User: The target is a polyketide cyclase/dehydrase/lipid transport protein from Actinomycetes, possibly a single domain: MKVITVTRATTASPETVWELFADVPGRIRWDDELESAIIEGRFGLGARGRVKLKGQPERDWEIVECVRPQRYTDRFFLPLRGTMDWAHAITPTASGCEVTFDITVAGPTAPVLRPIMRAILTRALPPTVDKLVAVAEGRVAKA

The starting binder is a nanobody: DVQLVESGGGLVQPGGSLRLSCAASESIFRHSNMAWYRQGPGEQRELVAVILNNGETFYADSVKGRFTISRDNAKNMVYLLMSNLRPEDTAVYYCNRLNFEPWGQGTQVTVSS

This is the structural model for those sequences.
């Protein structure tokens, strides 16, 4: 079930954006909700890891799609046999690229969880993608 | 170490009302989205109601219009007011932060004539 899609244009190259995604522990530079992230092995299809978001337990994740430098999808495992997929796409443009985040939920709780996650992410995701773009363009947000 | 305590369950007739309470520590409650879940006899646990830290509420279709979730941030309390109760609402009700495990012991609600 689709939750939200956020797209932003950037002057950064697709490769620059890809490197920010692929540096899993380094995502804390642009994701203010993230306390830590760990990847086991190389960034690619089937890679597994753990993530700790502020105010939440650690969660396992797996990369279920990965085509460098165009797109990849993280699958997060939720209680009650739920999943949340974070699909990322990088589409080249004449002046850089567009970055798209596309979030979906699945499992028995998805019908109730979808509107909840939409409400949360409508507020939280656009600023996160804006910061990703700022970091990719070499613009550092002041502390 | 007990950080969430559900209470207020009991035996009630169909059409009756109950208010469930969830006492949380300040460390759990601060900035948290809170949820009520339930598990009926022989059923899988289900998400019933959510209240976000900003007060916005969400409900499963099975309880819309009958249940009201609320929070008192000064007391670190979450409530579930259940009205017009039906036998199918019989379950153990659990309070937790949204999408957290593990679960507490819950509070039993039994709707029976």
């Amino acid at each position: 079930m689709k939750v939200i899609t956020v797209t932003r244009a950037t002057t950064a190259s697709p490769e620059t954006v890809w490197e920010l995604f692929a540096d899993v522990p380094g995502r804390i530079r642009w994701d203010d909700e993230l306390e830590s992230a760990i990847i086991e092995g190389r960034f690619g299809l089937g890679a597994r890891g753990r993530v700790k978001l502020k105010g939440q337990p650690e969660r396992d994740w797996e990369i279920v799609e990965c085509v460098r430098p165009q797109r990849y999808t993280d699958r997060f495992f939720l209680p009650l046999r739920g999943t949340m997929d974070w699909a990322h796409a990088i589409t080249p443009t004449a002046s850089g690229c567009e970055v798209t985040f596309d979030i979906t939920v699945a499992g028995p709780t998805a019908p109730v969880l979808r509107p909840i996650m939409r409400a949360i992410l409508t507020r939280a995701l656009p600023p996160t993608v804006d910061k990703l773009v700022a970091v990719a363009e070499g613009r550092v947000a002041k502390a | 170490d007990v950080q969430l305590v559900e209470s207020g369950g009991g035996l009630v007739q169909p059409g009756g009302s109950l208010r469930l309470s969830c006492a949380a520590s300040e460390s759990i409650f601060r900035h948290s989205n809170m949820a009520w879940y339930r598990q009926g006899p022989g059923e899988q646990r289900e998400l019933v109601a959510v209240i976000l830290n900003n007060g916005e509420t969400f409900y499963a279709d099975s309880v819309k219009g009958r249940f009201t979730i609320s929070r008192d941030n000064a007391k670190n309390m979450v409530y579930l007011l259940m009205s017009n109760l039906r036998p199918e609402d019989t379950a153990v009700y659990y309070c937790n932060r949204l999408n957290f495990e593990p679960w507490g012991q819950g509070t039993q609600v039994t709707v029976s004539s």

Where do they meet?

Expert: The site includes a target helix bearing Val112, Leu113, Ile116, Ile120 and Arg123, plus strand and loop residues Gly55 to Pro57, Arg59 and Leu78 to Leu80. Numbering is sequential along each chain, not an antibody scheme. Every structure and binding verdict here is computed, not measured.

User: Binder Asn33 grazes target Ile120, and binder Phe58 lies against target Pro115, Ile116 and Ala119. What do Asn33Met and Phe58Ser do to affinity?

Expert: They raise predicted affinity, making this variant the working design. The pose shifts: Met33 meets target Met117, while Ser58 touches target Val112 and hydrogen-bonds to its backbone. The small serine may let the helix settle differently, but neither replacement is tested alone.

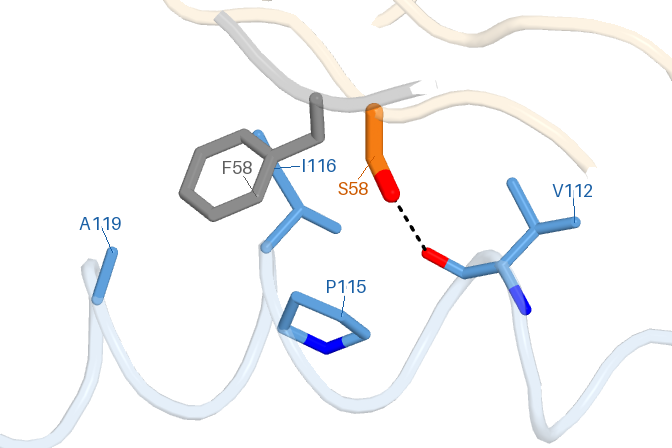
Phe58Ser beside target Val112, Pro115, Ile116 and Ala119, with the old side chain gray, the new one orange and target residues blue. Each close-up shows one of several predicted models, with close polar atoms joined by dashes; the text follows the consensus of the predictions, so the two can differ.

User: Ser58Gly removes the hydroxyl bonded to target Val112. Does this variant retain, exceed or fall short of the working design's binding?

Expert: It is predicted to fall far short, so Ser58 stays. No reliable pose emerges; the lost hydroxyl and added flexibility may both matter.

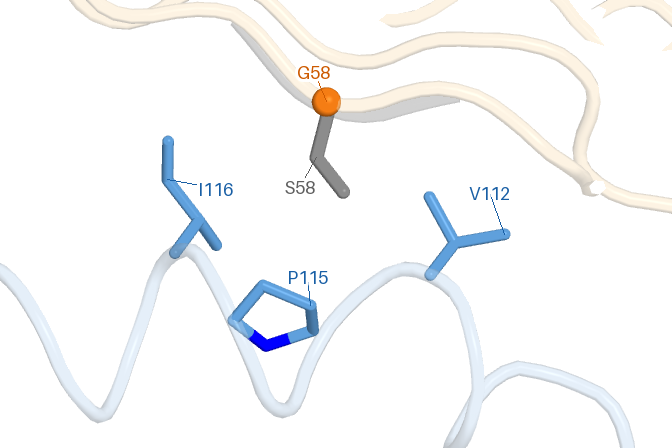
Ser58Gly, overlaid on the earlier pose, near target Val112, Pro115 and Ile116.

User: Binder Phe100 currently has no stable target contact. Which way does binding move with Phe100Trp?

Expert: Predicted binding stays about flat, and Phe100 remains. Tryptophan finds no steady partner either, which probably explains it.

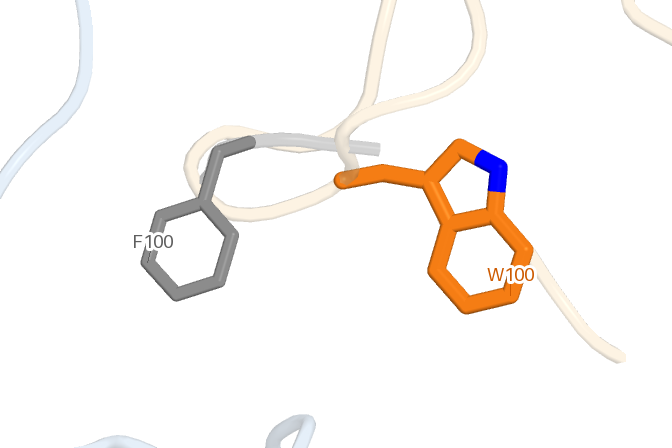
Phe100Trp, with the old binder overlaid on the new pose and no target residue close enough to draw.

User: Binder Tyr59 only brushes target Val112. Does Tyr59Ser tend to improve or spoil binding?

Expert: It seems to do neither in the prediction, so Tyr59 stays. Serine brushes the same residue, suggesting that the ring adds little.

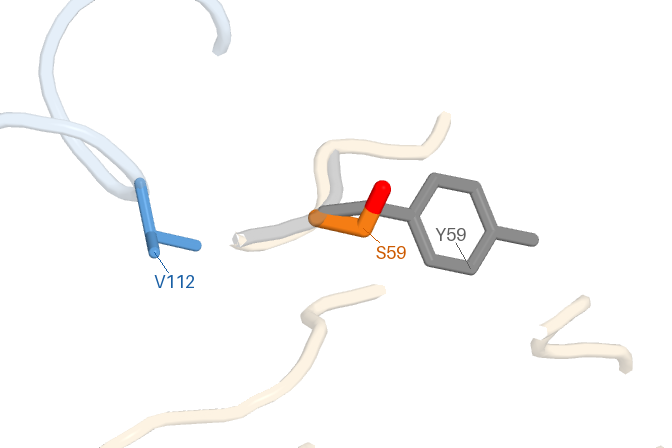
Tyr59Ser beside target Val112.

User: Binder Asn99 lightly touches target Pro57 and Pro79. Does Asn99Leu hurt or help?

Expert: It helps predicted binding and joins the working design. Leu99 rests against target Arg59, Pro79 and Leu113, with a backbone hydrogen bond to Arg59. A nonpolar side chain probably suits this carbon-rich patch better than an amide.

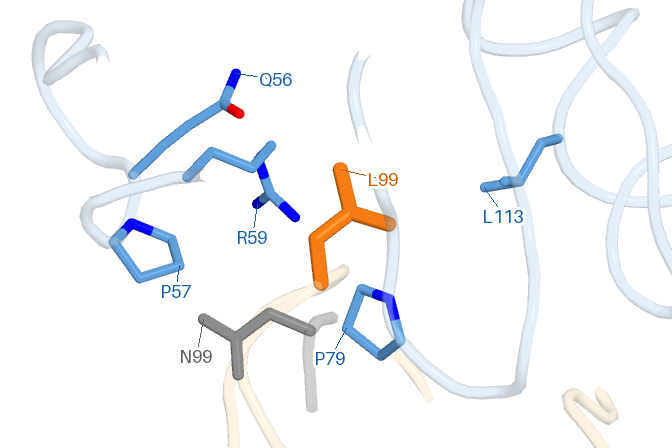
Asn99Leu among target Gln56, Pro57, Arg59, Pro79 and Leu113.

User: Binder Leu99 occupies that patch, and binder Glu101 leans on target Pro79. What do Leu99Gly and Glu101Asn do to affinity?

Expert: They sharply reduce predicted affinity and are dropped. Gly99 scarcely reaches target Pro79, and Asn101 has no lasting contact. Emptying the patch is a likely cost, though either replacement could contribute.

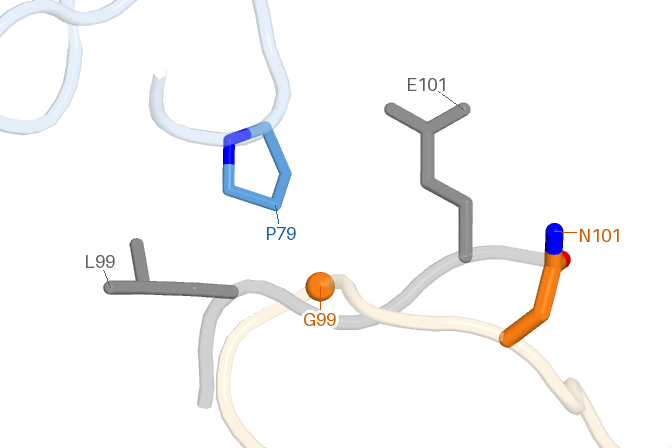
Leu99Gly and Glu101Asn near target Pro79, with the old binder overlaid on the new pose.

User: Binder Leu52 touches target Ile116 and Ile120, Ser58 meets target Val112 and Ile116, and Phe100 covers target Gly55 to Pro57. Does a variant with Leu52Val, Ser58Ala and Phe100Leu match, beat or trail the working design?

Expert: It trails far behind in predicted binding and is set aside. Val52 misses target Ile120, Ala58 loses the hydrogen bond, and Leu100 keeps only target Pro57. These losses may add up, but their shares are unknown.

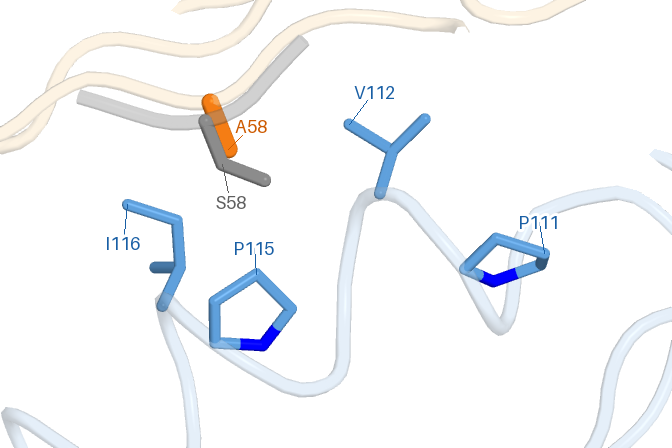
Ser58Ala beside target Pro111, Val112, Pro115 and Ile116.

User: Now that binder Phe100 touches target Gly55, Gln56 and Pro57, which direction does binding move with Phe100Trp?

Expert: Computed binding hardly moves, so Phe100 stays. Trp100 hydrogen-bonds to the backbone of target Gly55 and touches the other two. The new bond may only repay the cost of displacing water.

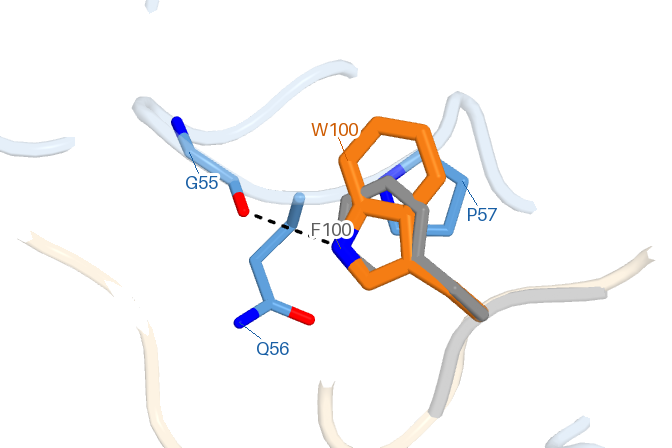
Phe100Trp beside target Gly55, Gln56 and Pro57.

User: Binder Thr57 grazes target Ile116, Leu99 contacts target Arg59, Pro79 and Leu113, and Phe100 covers target Gly55 to Pro57. Do Thr57Phe, Leu99Phe and Phe100Trp improve or spoil binding?

Expert: They improve predicted binding, and all enter the working design. Phe99 spans target Gln56, Pro57, Leu78, Pro79 and Leu113, Trp100 bonds to the backbone of target Gly55, and Phe57 stays marginal. Fuller packing by Phe99 is a plausible reason, but this variant does not isolate it.

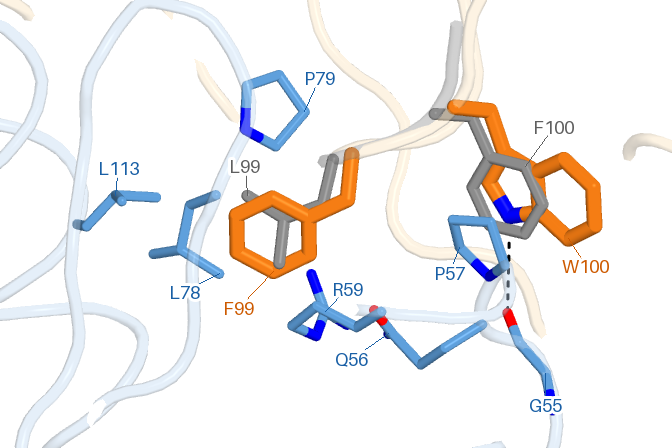
Leu99Phe and Phe100Trp among target Gly55, Gln56, Pro57, Leu78, Pro79 and Leu113.

User: Binder Ser58 bonds to target Val112, Leu98 touches target Leu113, and Phe99 fills its patch. Do Ser58Asp, Leu98Gln and Phe99Tyr hurt or help?

Expert: They badly hurt predicted binding, and none is kept. Without a dependable pose, contacts cannot explain why, though all three add polar groups near nonpolar surface.

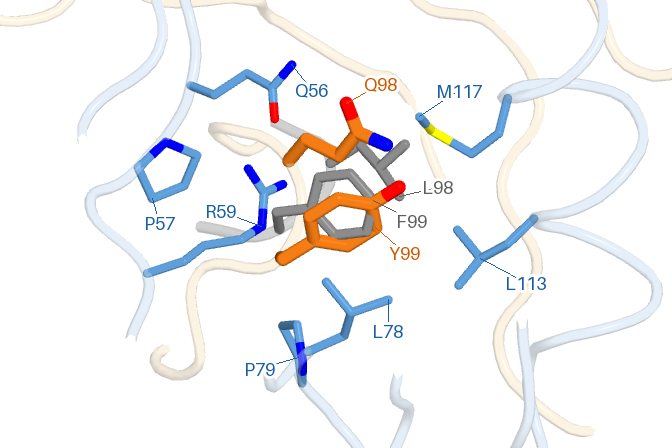
Phe99Tyr and Leu98Gln near target Pro57, Leu78, Pro79, Leu113 and Met117.

User: Binder Phe99 reaches target Gln56, Pro57, Leu78, Pro79 and Leu113. What does Phe99Met do to affinity?

Expert: It reduces predicted affinity, so Phe99 stays. Methionine retains only target Leu78, suggesting that shape matters here as well as hydrophobicity.

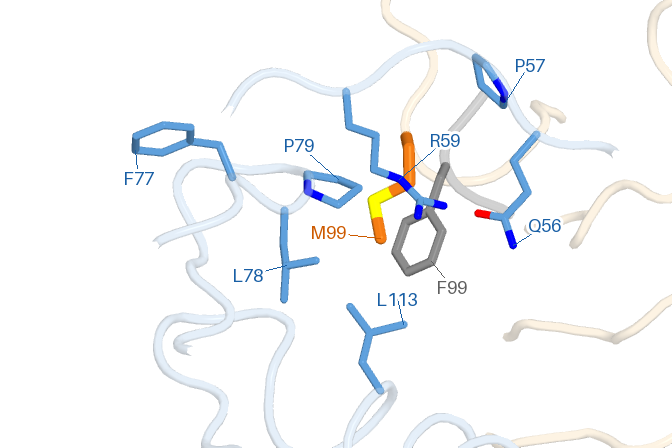
Phe99Met among target Gln56, Pro57, Phe77, Leu78, Pro79 and Leu113.

User: Binder Leu98 sits against target Leu113. Does Leu98Phe retain, exceed or fall short of the working design's binding?

Expert: It falls far short in the prediction, and Leu98 remains. Phe98 still touches target Leu113, but binder Phe99 loses target Pro79 and Leu113. The larger ring probably crowds its neighbor out of place.

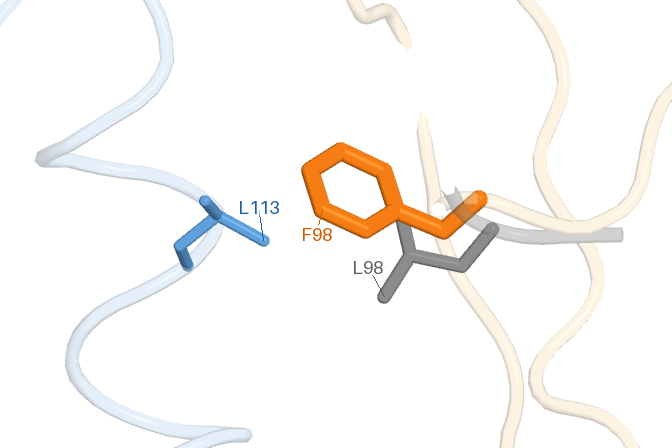
Leu98Phe beside target Leu113.

User: Binder Phe57 just skims target Ile116. Which way does binding move with Phe57Tyr?

Expert: Modelled binding stays roughly level, so Phe57 is kept. Tyrosine skims the same residue, and its hydroxyl apparently adds little.

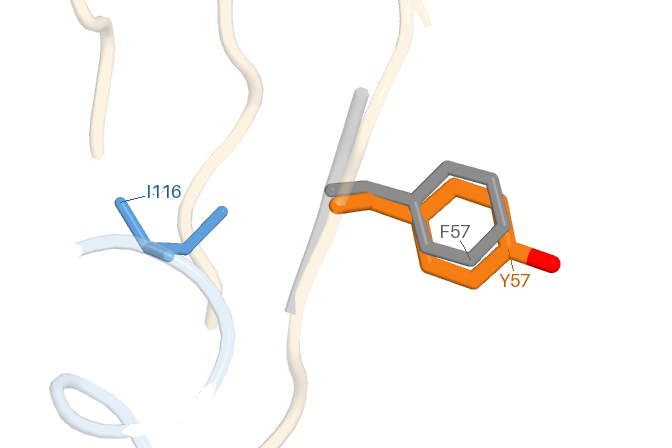
Phe57Tyr beside target Ile116.

User: Binder Met33 grazes target Gln56 and Ile120, Phe99 fills its patch, and Trp100 bonds to target Gly55. Do Met33Asn, Phe99Asn and Trp100Phe tend to improve or spoil binding?

Expert: They severely spoil predicted binding and are discarded. Asn33 grazes target Ile120, and Phe100 lacks the hydrogen bond. Asn99 makes a backbone hydrogen bond to target Arg59 but rests only on Pro79. Lost packing at position 99 fits the earlier variants, although the effects are mixed here.

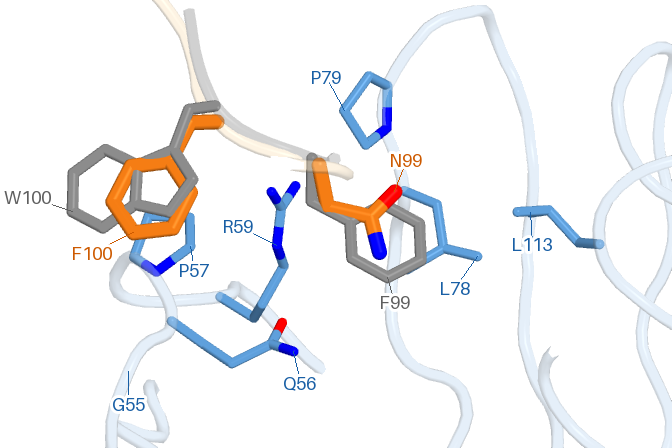
Phe99Asn and Trp100Phe among target Gly55, Pro57, Arg59, Leu78, Pro79 and Leu113.

User: Binder Val50 and Leu52 both touch target Ile116, and Leu52 also reaches target Ile120. Do Val50Thr and Leu52Val hurt or help?

Expert: They greatly hurt predicted binding, so neither is kept. Both still touch target Ile116, but Val52 misses Ile120, and binder Phe99 loses target Pro57 and Pro79. Shorter reach and a hydroxyl against the oily helix may both cost.

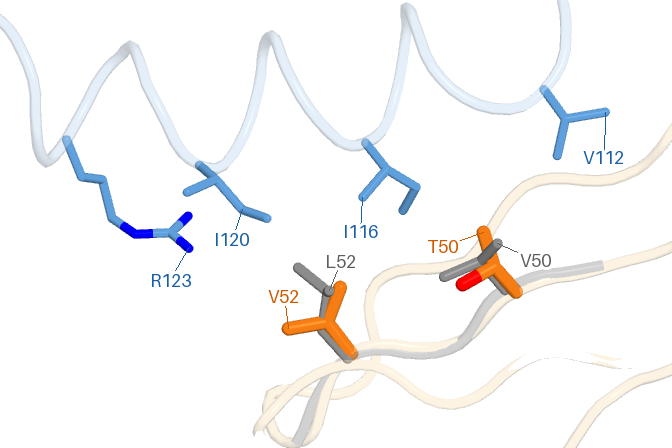
Leu52Val and Val50Thr near target Val112, Ile116, Ile120 and Arg123.

User: Starting from those same helix contacts, what do Val50Ala and Leu52Lys do to affinity?

Expert: They reduce predicted affinity steeply and are dropped. Ala50 only brushes target Val112 and Ile116, while Lys52 touches target Ile116 and Ile120. Alanine may leave a gap, and lysine may bring an unfavorable charge to nonpolar surface.

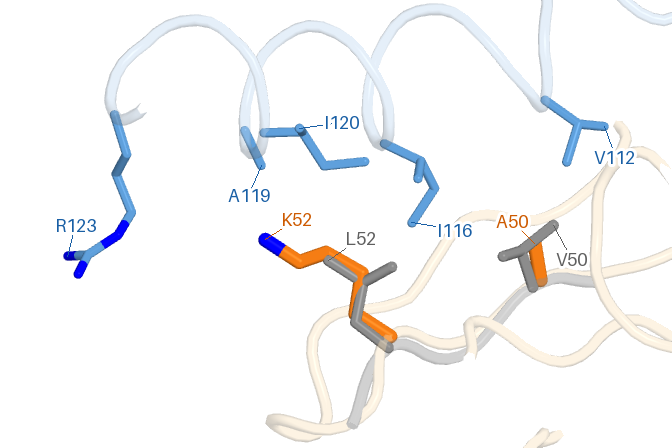
Leu52Lys and Val50Ala near target Val112, Ile116, Ala119, Ile120 and Arg123.

User: Which design is best overall?

Expert: The working design carrying Asn33Met, Thr57Phe, Phe58Ser, Asn99Phe and Phe100Trp, which is predicted to bind far better than the start, with a confidently modelled interface: DVQLVESGGGLVQPGGSLRLSCAASESIFRHSMMAWYRQGPGEQRELVAVILNNGEFSYADSVKGRFTISRDNAKNMVYLLMSNLRPEDTAVYYCNRLFWEPWGQGTQVTVSS

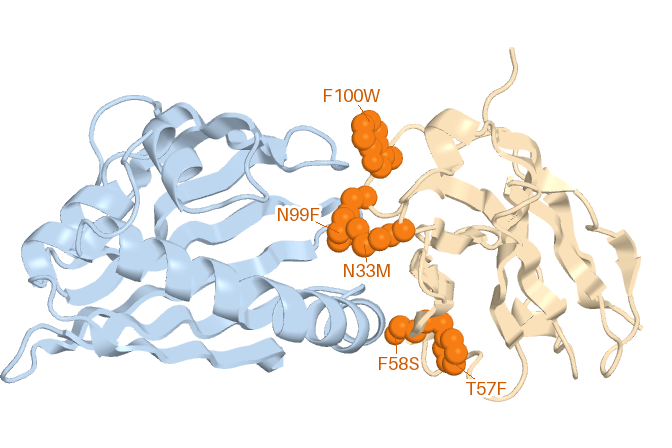
The final complex, with the target pale blue, the binder pale orange and side chains that differ from the start as orange spheres.

User: What does this target want from a binder?

Expert: The predictions favor well-fitted nonpolar side chains. The clearest case is binder position 99, between target Pro57, Leu78, Pro79 and Leu113, where leucine beats asparagine and phenylalanine beats methionine. Beside it, they favor Leu98 over a bulkier ring.

Along the target helix, they favor binder Ser58, bonded to the backbone of target Val112, and binder Val50 and Leu52 over target Ile116 and Ile120, although that pair is judged only through combined replacements. Binder Glu56 forms a salt bridge with target Arg123, and framework Tyr37, Arg45 and Trp103 surround target Leu80, but these are untested.

Binder positions 57, 59 and 100 tolerate the single replacements tried. The predictions disfavor glycine at 58, crowding at 98, and variants that shrink the nonpolar contacts at 50, 52 and 99 or make them polar.